The target is a single-stranded DNA-binding protein from Bacteroidota, one of a family that shields exposed DNA during replication and repair. The site spans a helix near its N-terminus and neighboring strands and loops bearing aromatic and basic side chains.

Target sequence: MELQFENANEEQARMLVLTGEEEPKTKKNPEKNLVFMEGIVTSEPFPKQFANGNKLAMFTLSYINNYRTKTGEQVRITEWFQVISWNKVADVVMNSVHKGARVKLKGRLRSSAWKDQAGIAHRRVQIVATEMRQAA

The starting design is a helical minibinder of 89 residues: DDLERFERLLRRYQRNFSAMIRAMEEPGNDYGDPDNPVYRRFRRALRDLLRQYLRLLDSARRNGEEVSPEILSDIEDVFFFYRIVFHFQ

Backbone model:
Amino acid sequence: MELQFENANEEQARMLVLTGEEEPKTKKNPEKNLVFMEGIVTSEPFPKQFANGNKLAMFTLSYINNYRTKTGEQVRITEWFQVISWNKVADVVMNSVHKGARVKLKGRLRSSAWKDQAGIAHRRVQIVATEMRQAA
Amino acid sequence: DDLERFERLLRRYQRNFSAMIRAMEEPGNDYGDPDNPVYRRFRRALRDLLRQYLRLLDSARRNGEEVSPEILSDIEDVFFFYRIVFHFQ
């Protein structure tokens, strides 16, 4: 079976070479970007090893938000966040974290933006974990 | 030649990719600042590599040839990282 690729990499390469300024922000030192989160891992961690030895591990973390409305009703909302971890933190994830595990993490938020082949814009927020451990 | 140049630029990109990962892992590191030297070196290494990739691709088309699977695989890794981390489209 042969997959026909739209050659999205070539198109993006040409764009990146031409503009050189896809991130045109003059941001000074960011004030704070810090996340502490506890939740349940809802996907088996996905590993990726790059040719030069760098590693990542990705998984989805669920957080259950329970609150009571002003009228006294219980509301339960489940929120999902993609978690990215690199190198040593990725090793911790792959050695210690499985679907169903409860974890605590420290990290940062990053947003991702991309367009699909139909030109539709997508956005996603990711947590880049800098520390991770199992929770009791 | 063009293949040797691609390999040199790929190695340079990979070094700067590793430095970028370390910067992303350090708390308080301002790795997204356009003036951050780690970020600047990474961006330049990426651009130089992609220029060379495009030259190889254009040359292969002119000669009725295909770019090797190894080069395509290396470029897939480059864009996997790029899309996950830097949000460029």
């Amino acid at each position: 079976m042969e997959l026909q690729f739209e050659n999205a990499n070539e198109e993006q390469a040409r764009m990146l070479v031409l503009t050189g300024e896809e991130e045109p922000k003059t941001k000074k030192n960011p004030e704070k970007n810090l996340v502490f989160m506890e939740g349940i891992v809802t996907s088996e961690p996905f590993p990726k090893q790059f040719a030069n030895g760098n590693k990542l591990a990705m998984f989805t973390l669920s957080y259950i938000n329970n609150y009571r409305t002003k009228t006294g009703e219980q509301v339960r909302i489940t929120e999902w966040f993609q978690v990215i971890s690199w190198n040593k933190v990725a090793d911790v994830v792959m050695n210690s974290v499985h679907k169903g595990a409860r974890v605590k993490l420290k990290g940062r938020l990053r947003s991702s933006a991309w367009k699909d082949q139909a030109g539709i814009a997508h956005r996603r927020v990711q947590i880049v974990a800098t520390e991770m451990r199992q929770a009791a | 030649d063009d293949l040797e140049r691609f390999e040199r630029l790929l190695r340079r990109y990979q070094r700067n990719f590793s430095a970028m990962i370390r910067a992303m892992e350090e708390p308080g590191n301002d790795y997204g600042d356009p003036d951050n030297p780690v970020y600047r070196r990474f961006r330049r290494a990426l651009r130089d590599l992609l220029r060379q990739y495009l030259r190889l691709l254009d040359s292969a088309r002119r000669n009725g040839e295909e770019v090797s699977p190894e080069i395509l695989s290396d470029i897939e890794d480059v864009f996997f990282f790029y899309r996950i981390v830097f949000h460029f489209q």

All structures and outcomes here are computed rather than measured, so read every binding effect as a prediction. Each mutant is built on, and compared with, the best design so far, called the incumbent.

## P27D, G32F, P34E

Here the loop mutations P27D, G32F and P34E are examined. Predicted binding is essentially unaffected, and the starting design stays. The new Phe32 rests against the target's Arg110, while Asp27 and Glu34 find no lasting partner. The binder also gains a hydrogen bond to target Asn87 and loses one to Arg108, so the changes may cancel.

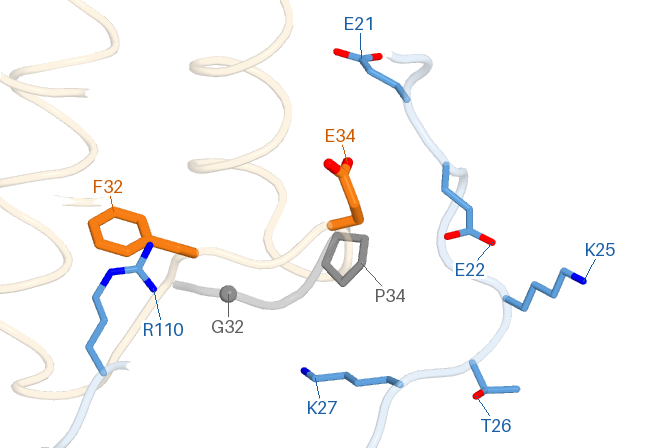
G32F and P34E, with old side chains in gray, new ones in orange, and target residues including Glu22, Lys25 and Arg110 in blue. Throughout, dashed lines are the polar contacts of just the one model drawn; some don't hold up in repeat predictions, and the text doesn't count them.

## P34E, F79L, I84V

If P34E, F79L and I84V are engineered in, the target is expected to find the binder a looser partner, so they are dropped. In the incumbent's third helix, Phe79 lies against target Asn9, Gln12 and Ala13, and binder Ile84 meets target Met58. Smaller side chains might leave gaps, but the mutant cannot be placed reliably enough to tell.

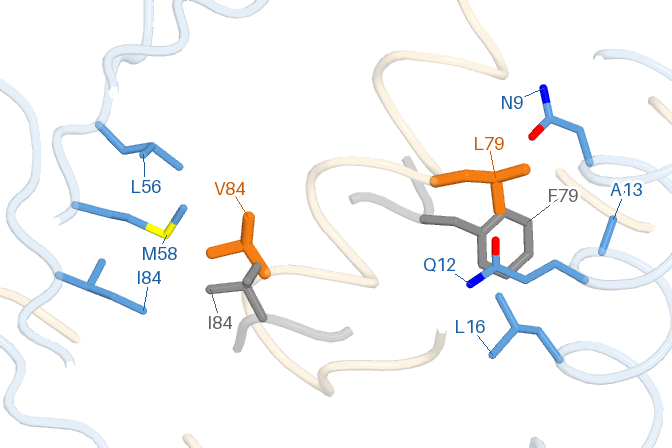
F79L and I84V, with target residues including Asn9, Gln12, Ala13 and Met58.

## D30S, R47K, R61Y

With D30S, R47K and R61Y, modeled binding holds steady, and the incumbent remains. Binder Asp30 had touched target Pro30, while in the second helix Arg47 met target Val17 and Arg61 formed a salt bridge with target Glu10. The replacements keep none of this. Arg61 also sat near the target's Arg14, so relief from repulsion may offset the losses.

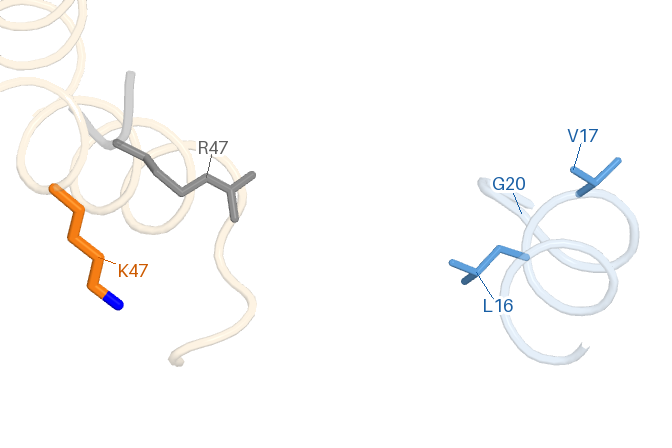
R47K beside target Leu16, Val17 and Gly20.

## E76D, Y82L

Put simply, E76D and Y82L are predicted to leave the binder sticking much as before, and neither is kept. In the third helix, the shorter Asp76 still hydrogen-bonds to target Asn9. Leu82 only grazes target Leu16, where tyrosine covered both it and Gln12, but binder Phe88 now reaches Leu16 and may compensate.

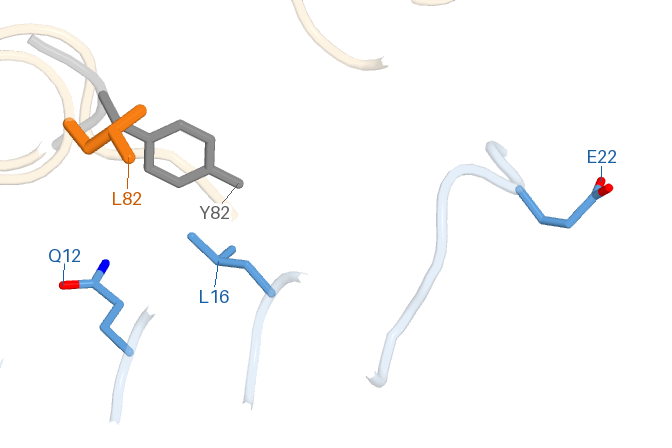
Y82L with target Gln12, Leu16 and Glu22.

## Y53F, L54V, F86Y

The computed interaction between the target and the Y53F, L54V and F86Y mutant is about the same, so the incumbent stands. In the second helix, Phe53 sits more fully against target Ala13, while the smaller Val54 keeps Ala13 and Arg14 but loses Val17, plausibly an even trade. Binder position 86 only brushes the target with either ring.

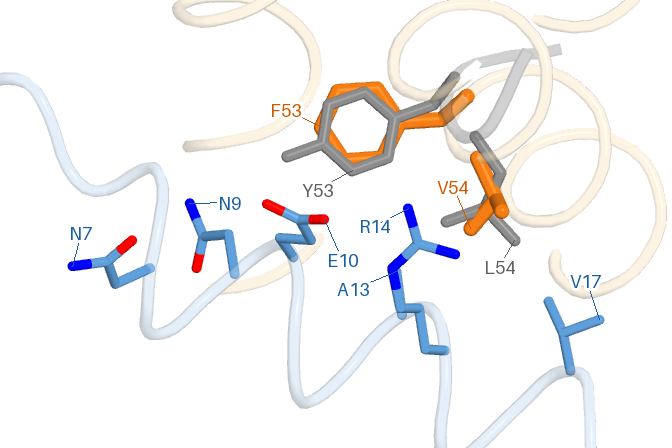
Y53F and L54V, with target residues including Ala13, Arg14 and Val17.

## I21Y, E76F, Q89P

Here I21Y, E76F and Q89P are examined. Predicted binding is diminished, and they are set aside. In the incumbent, Ile21 of the first helix nestles against target Asn54 and Trp86, Glu76 hydrogen-bonds to target Asn9, and the terminal Gln89 skims target Trp114. Tyrosine may be too bulky, and phenylalanine cannot make that hydrogen bond, but without a dependable model of the complex the cause stays open.

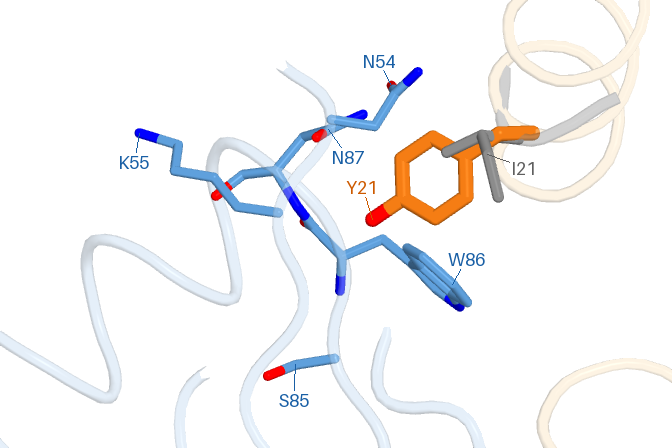
I21Y laid onto the incumbent's pose, near target Asn54, Trp86 and Asn87.

## F17Q, Y53F, I84V

If F17Q, Y53F and I84V are built in, the target is predicted to find the binder a far tighter partner. This mutant becomes the incumbent, and all three mutations carry forward.

In the first helix, Phe17 lay against target Phe50, Asn52, Asn54 and Trp86. Gln17 instead hydrogen-bonds to Asn52, and its amide may better suit this polar edge of the aromatic patch. Phe53, lacking tyrosine's hydroxyl, settles against target Asn9 and Ala13. Val84 shifts from target Met58 to the target's own Ile84 and gains a backbone hydrogen bond to Gln126. Nearby, binder Phe88 picks up target Arg110 and Ser111. Since the mutations arrive together, none can take the credit alone.

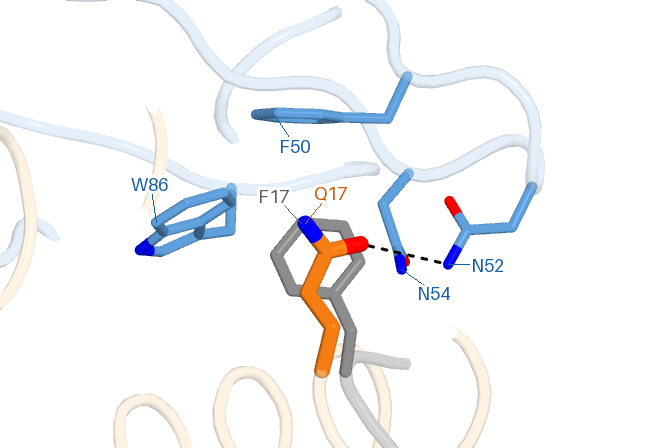
F17Q among target Phe50, Asn52, Asn54 and Trp86.

## R61Y, F79Q, F88M

With R61Y, F79Q and F88M, modeled binding deteriorates, and the new incumbent stays. Binder Phe88 was bedded against target residues Arg110 to Ser112 and Arg124 to Gln126, whereas methionine only skims Trp114 and Arg124. Gln79 hydrogen-bonds to the backbone of target Asn9 but gives up Ala13 and Leu16, and Tyr61 loses the salt bridge to target Glu10. The missing rings seem the likelier cost, since R61Y was tolerated earlier.

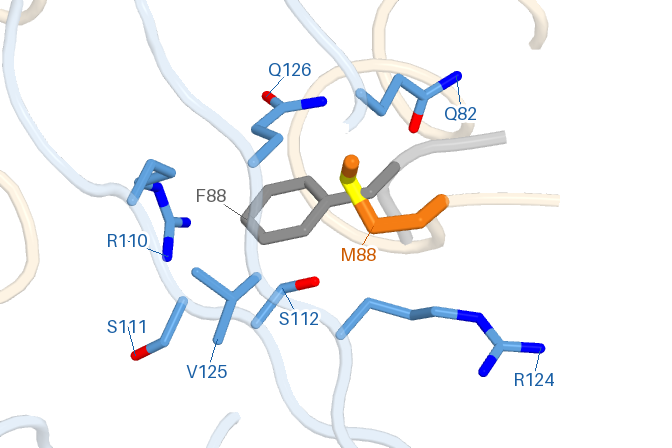
F88M, with target residues including Gln82, Arg110 and Arg124.

## I21V, L72F, Y82R

Put simply, I21V, L72F and Y82R make the binder stick far less tightly in the prediction, and they are discarded. Val21 retains target Asn54 and Trp86, Phe72 reaches target Glu6, and Arg82 still meets target Leu16. A charge beside that leucine may be costly, and binder Tyr31 loses its hydrogen bond to target Arg110, but the contacts do not readily explain so large a drop.

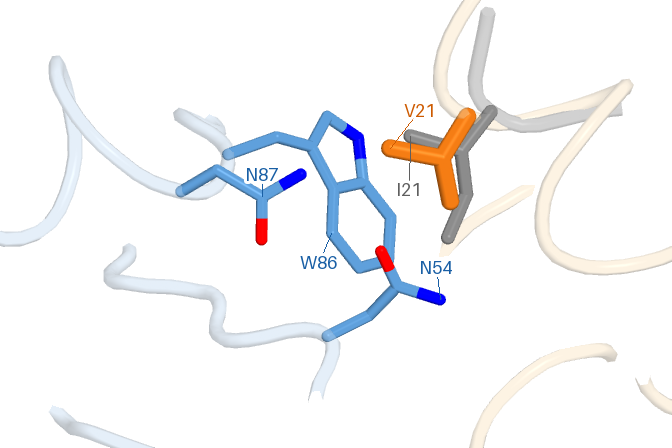
I21V beside target Asn54, Trp86 and Asn87.

## F53Q, V67I

The predicted interaction between the target and the F53Q and V67I mutant suffers, leaving the incumbent in place. Phe53 covered target Asn9 and Ala13, while glutamine scarcely reaches Ala13. Binder loop position 67 has no stable contact either way, which points toward the loss of the nonpolar ring.

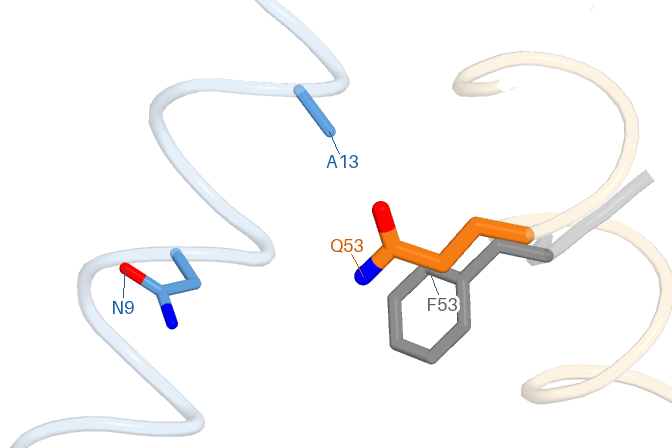
F53Q with target Asn9 and Ala13.

## G32L, E66A, L72K

Here G32L, E66A and L72K are examined. Computed binding is largely unaffected, so they are not adopted. Leu72 only brushed target Asn9, whereas lysine forms a salt bridge with Glu2 and lies along Phe5. In the binder's loops, Leu32 meets target Arg110 and Ala66 grazes target Glu2 and Glu6. These added contacts may be too exposed to water to contribute much.

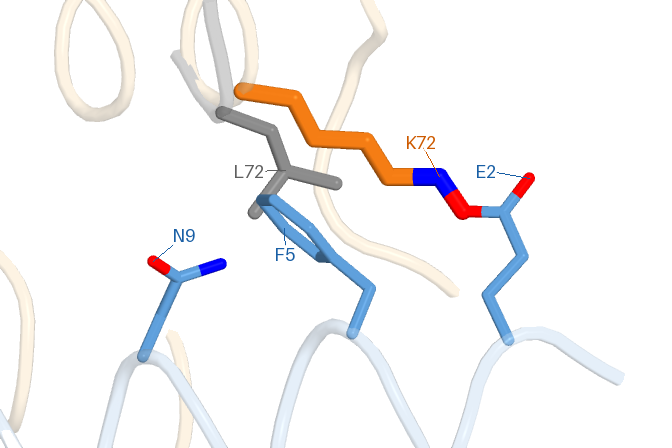
L72K near target Glu2, Phe5 and Asn9.

## Y39F, D77A

If Y39F and D77A are introduced, the target is expected to find the binder a looser partner, and the incumbent holds. Asp77, in the third helix, paired with target Lys48 and leaned on Phe50. Alanine loses the salt bridge and most of that packing. Binder position 39 is marginal with either ring, making D77A the likelier cause.

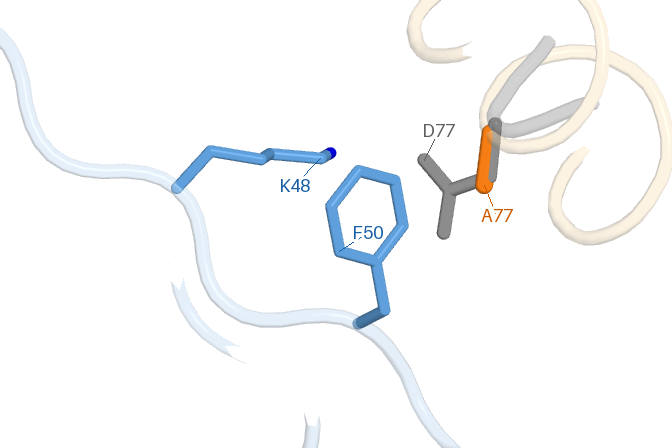
D77A beside target Lys48 and Phe50.

## L54P, F88E

With L54P and F88E, predicted binding falls below the incumbent's, and both are dropped. Leu54 touched target Glu10, Ala13 and Arg14; proline loses them all and may kink the second helix. Glu88 leaves the strand surface that phenylalanine occupied and rests against target Trp114. Either change could be responsible.

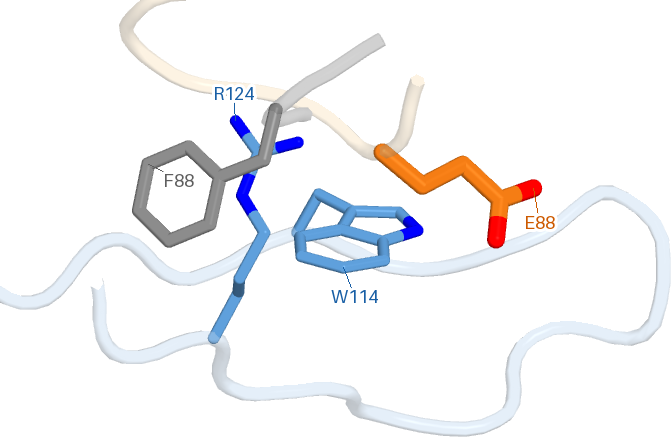
F88E with target Trp114 and Arg124, the old binder laid onto the new pose.

## L50R, R61E, E66Q

Put simply, L50R, R61E and E66Q are predicted to make the binder stick far less tightly, so none is kept. Leu50 sat on a nonpolar patch formed by target Ala13, Leu16 and Val17, which the charged arginine fails to engage. Glu61 loses the salt bridge to target Glu10 and might repel it. Binder position 66 remains without a partner.

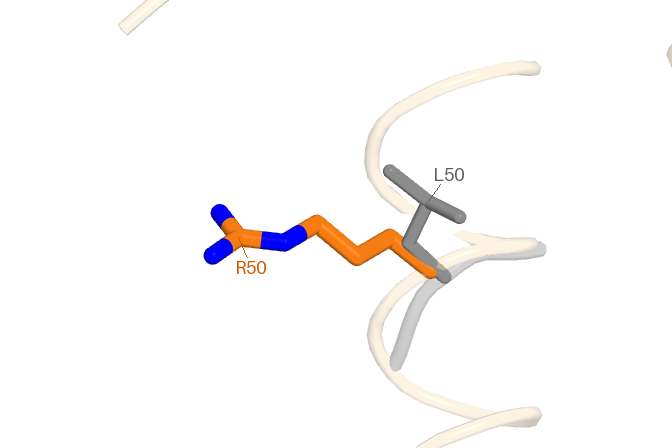
L50R, with the old binder laid onto the new pose and no target residue close enough to draw.

## I21Q, E66R, H87N

The computed interaction between the target and the I21Q, E66R and H87N mutant suffers badly, and the incumbent stays. Binder Ile21 had touched target Asn54 and Trp86, His87 had met target Trp114, and Glu66 had no lasting contact. Polar glutamine may cover Trp86 poorly, but the mutant's placement is too uncertain to confirm this.

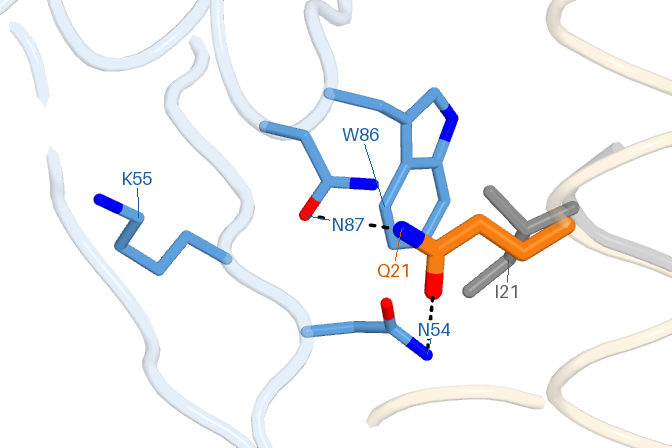
I21Q with target Asn54, Lys55, Trp86 and Asn87.

## P27D, D33W

Here the loop mutations P27D and D33W are examined. Predicted binding is enhanced, and this mutant becomes the incumbent. Asp27 lightly touches target Asn33 and Arg108, where proline had no regular partner. Trp33 loses aspartate's contact with target Lys27 and finds no replacement.

Those contacts hardly explain the gain. The loop may instead be rearranging, since binder Pro34 now meets target Glu22, and the flanking Met24 and Arg43 reach target Arg110 and Leu16, respectively. Binder Phe53 meanwhile loses its hold on target Asn9 and Ala13.

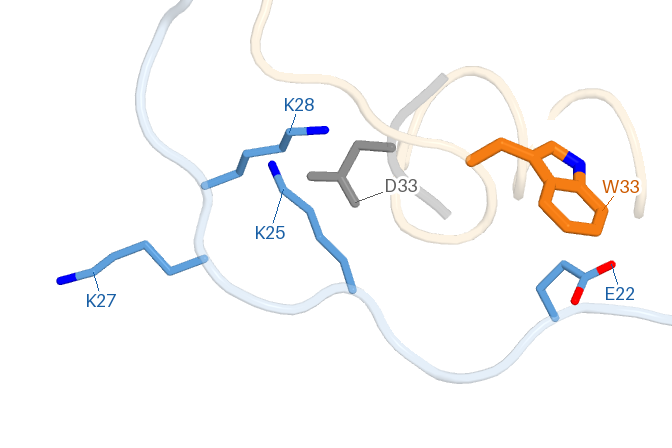
D33W with target Glu22, Lys25, Lys27 and Lys28.

## What the target wants

The best design overall carries F17Q, P27D, D33W, Y53F and I84V, and is predicted to bind far better than the start.

Final sequence: DDLERFERLLRRYQRNQSAMIRAMEEDGNDYGWPDNPVYRRFRRALRDLLRQFLRLLDSARRNGEEVSPEILSDIEDVFFFYRVVFHFQ

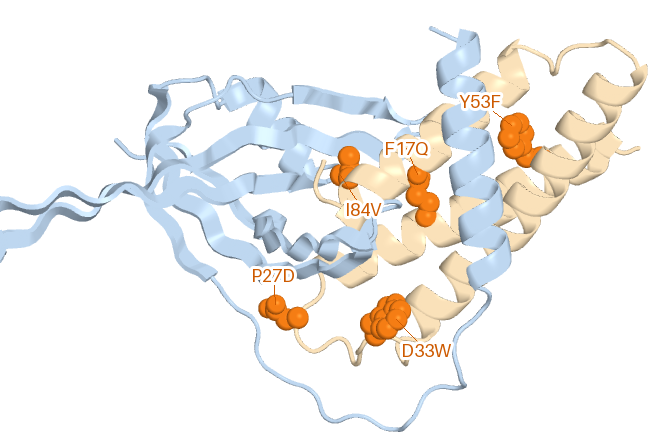
The final complex, with the target pale blue, the binder pale orange, and side chains that differ from the start as orange spheres.

The predictions favor nonpolar side chains against the target's helix, supplied by binder Leu50, Leu54 and Phe79. Over the target's aromatic patch around Phe50 and Trp86, the best design places Ile21, Phe80 and Phe81, with a compact Val84 nearby and Phe88 on the strands bearing target Arg110 and Gln126. Polar partners line the edges: binder Gln17 for target Asn52 and Asn54, and binder Asp77 for target Lys48.

The models disfavor mutants that put arginine at binder position 50 or 82, insert proline at 54, replace Ile21, remove the acid at 77, or take the ring from 53, 79 or 88. Each of those changes came with other mutations, so these warnings are inferences from combined effects.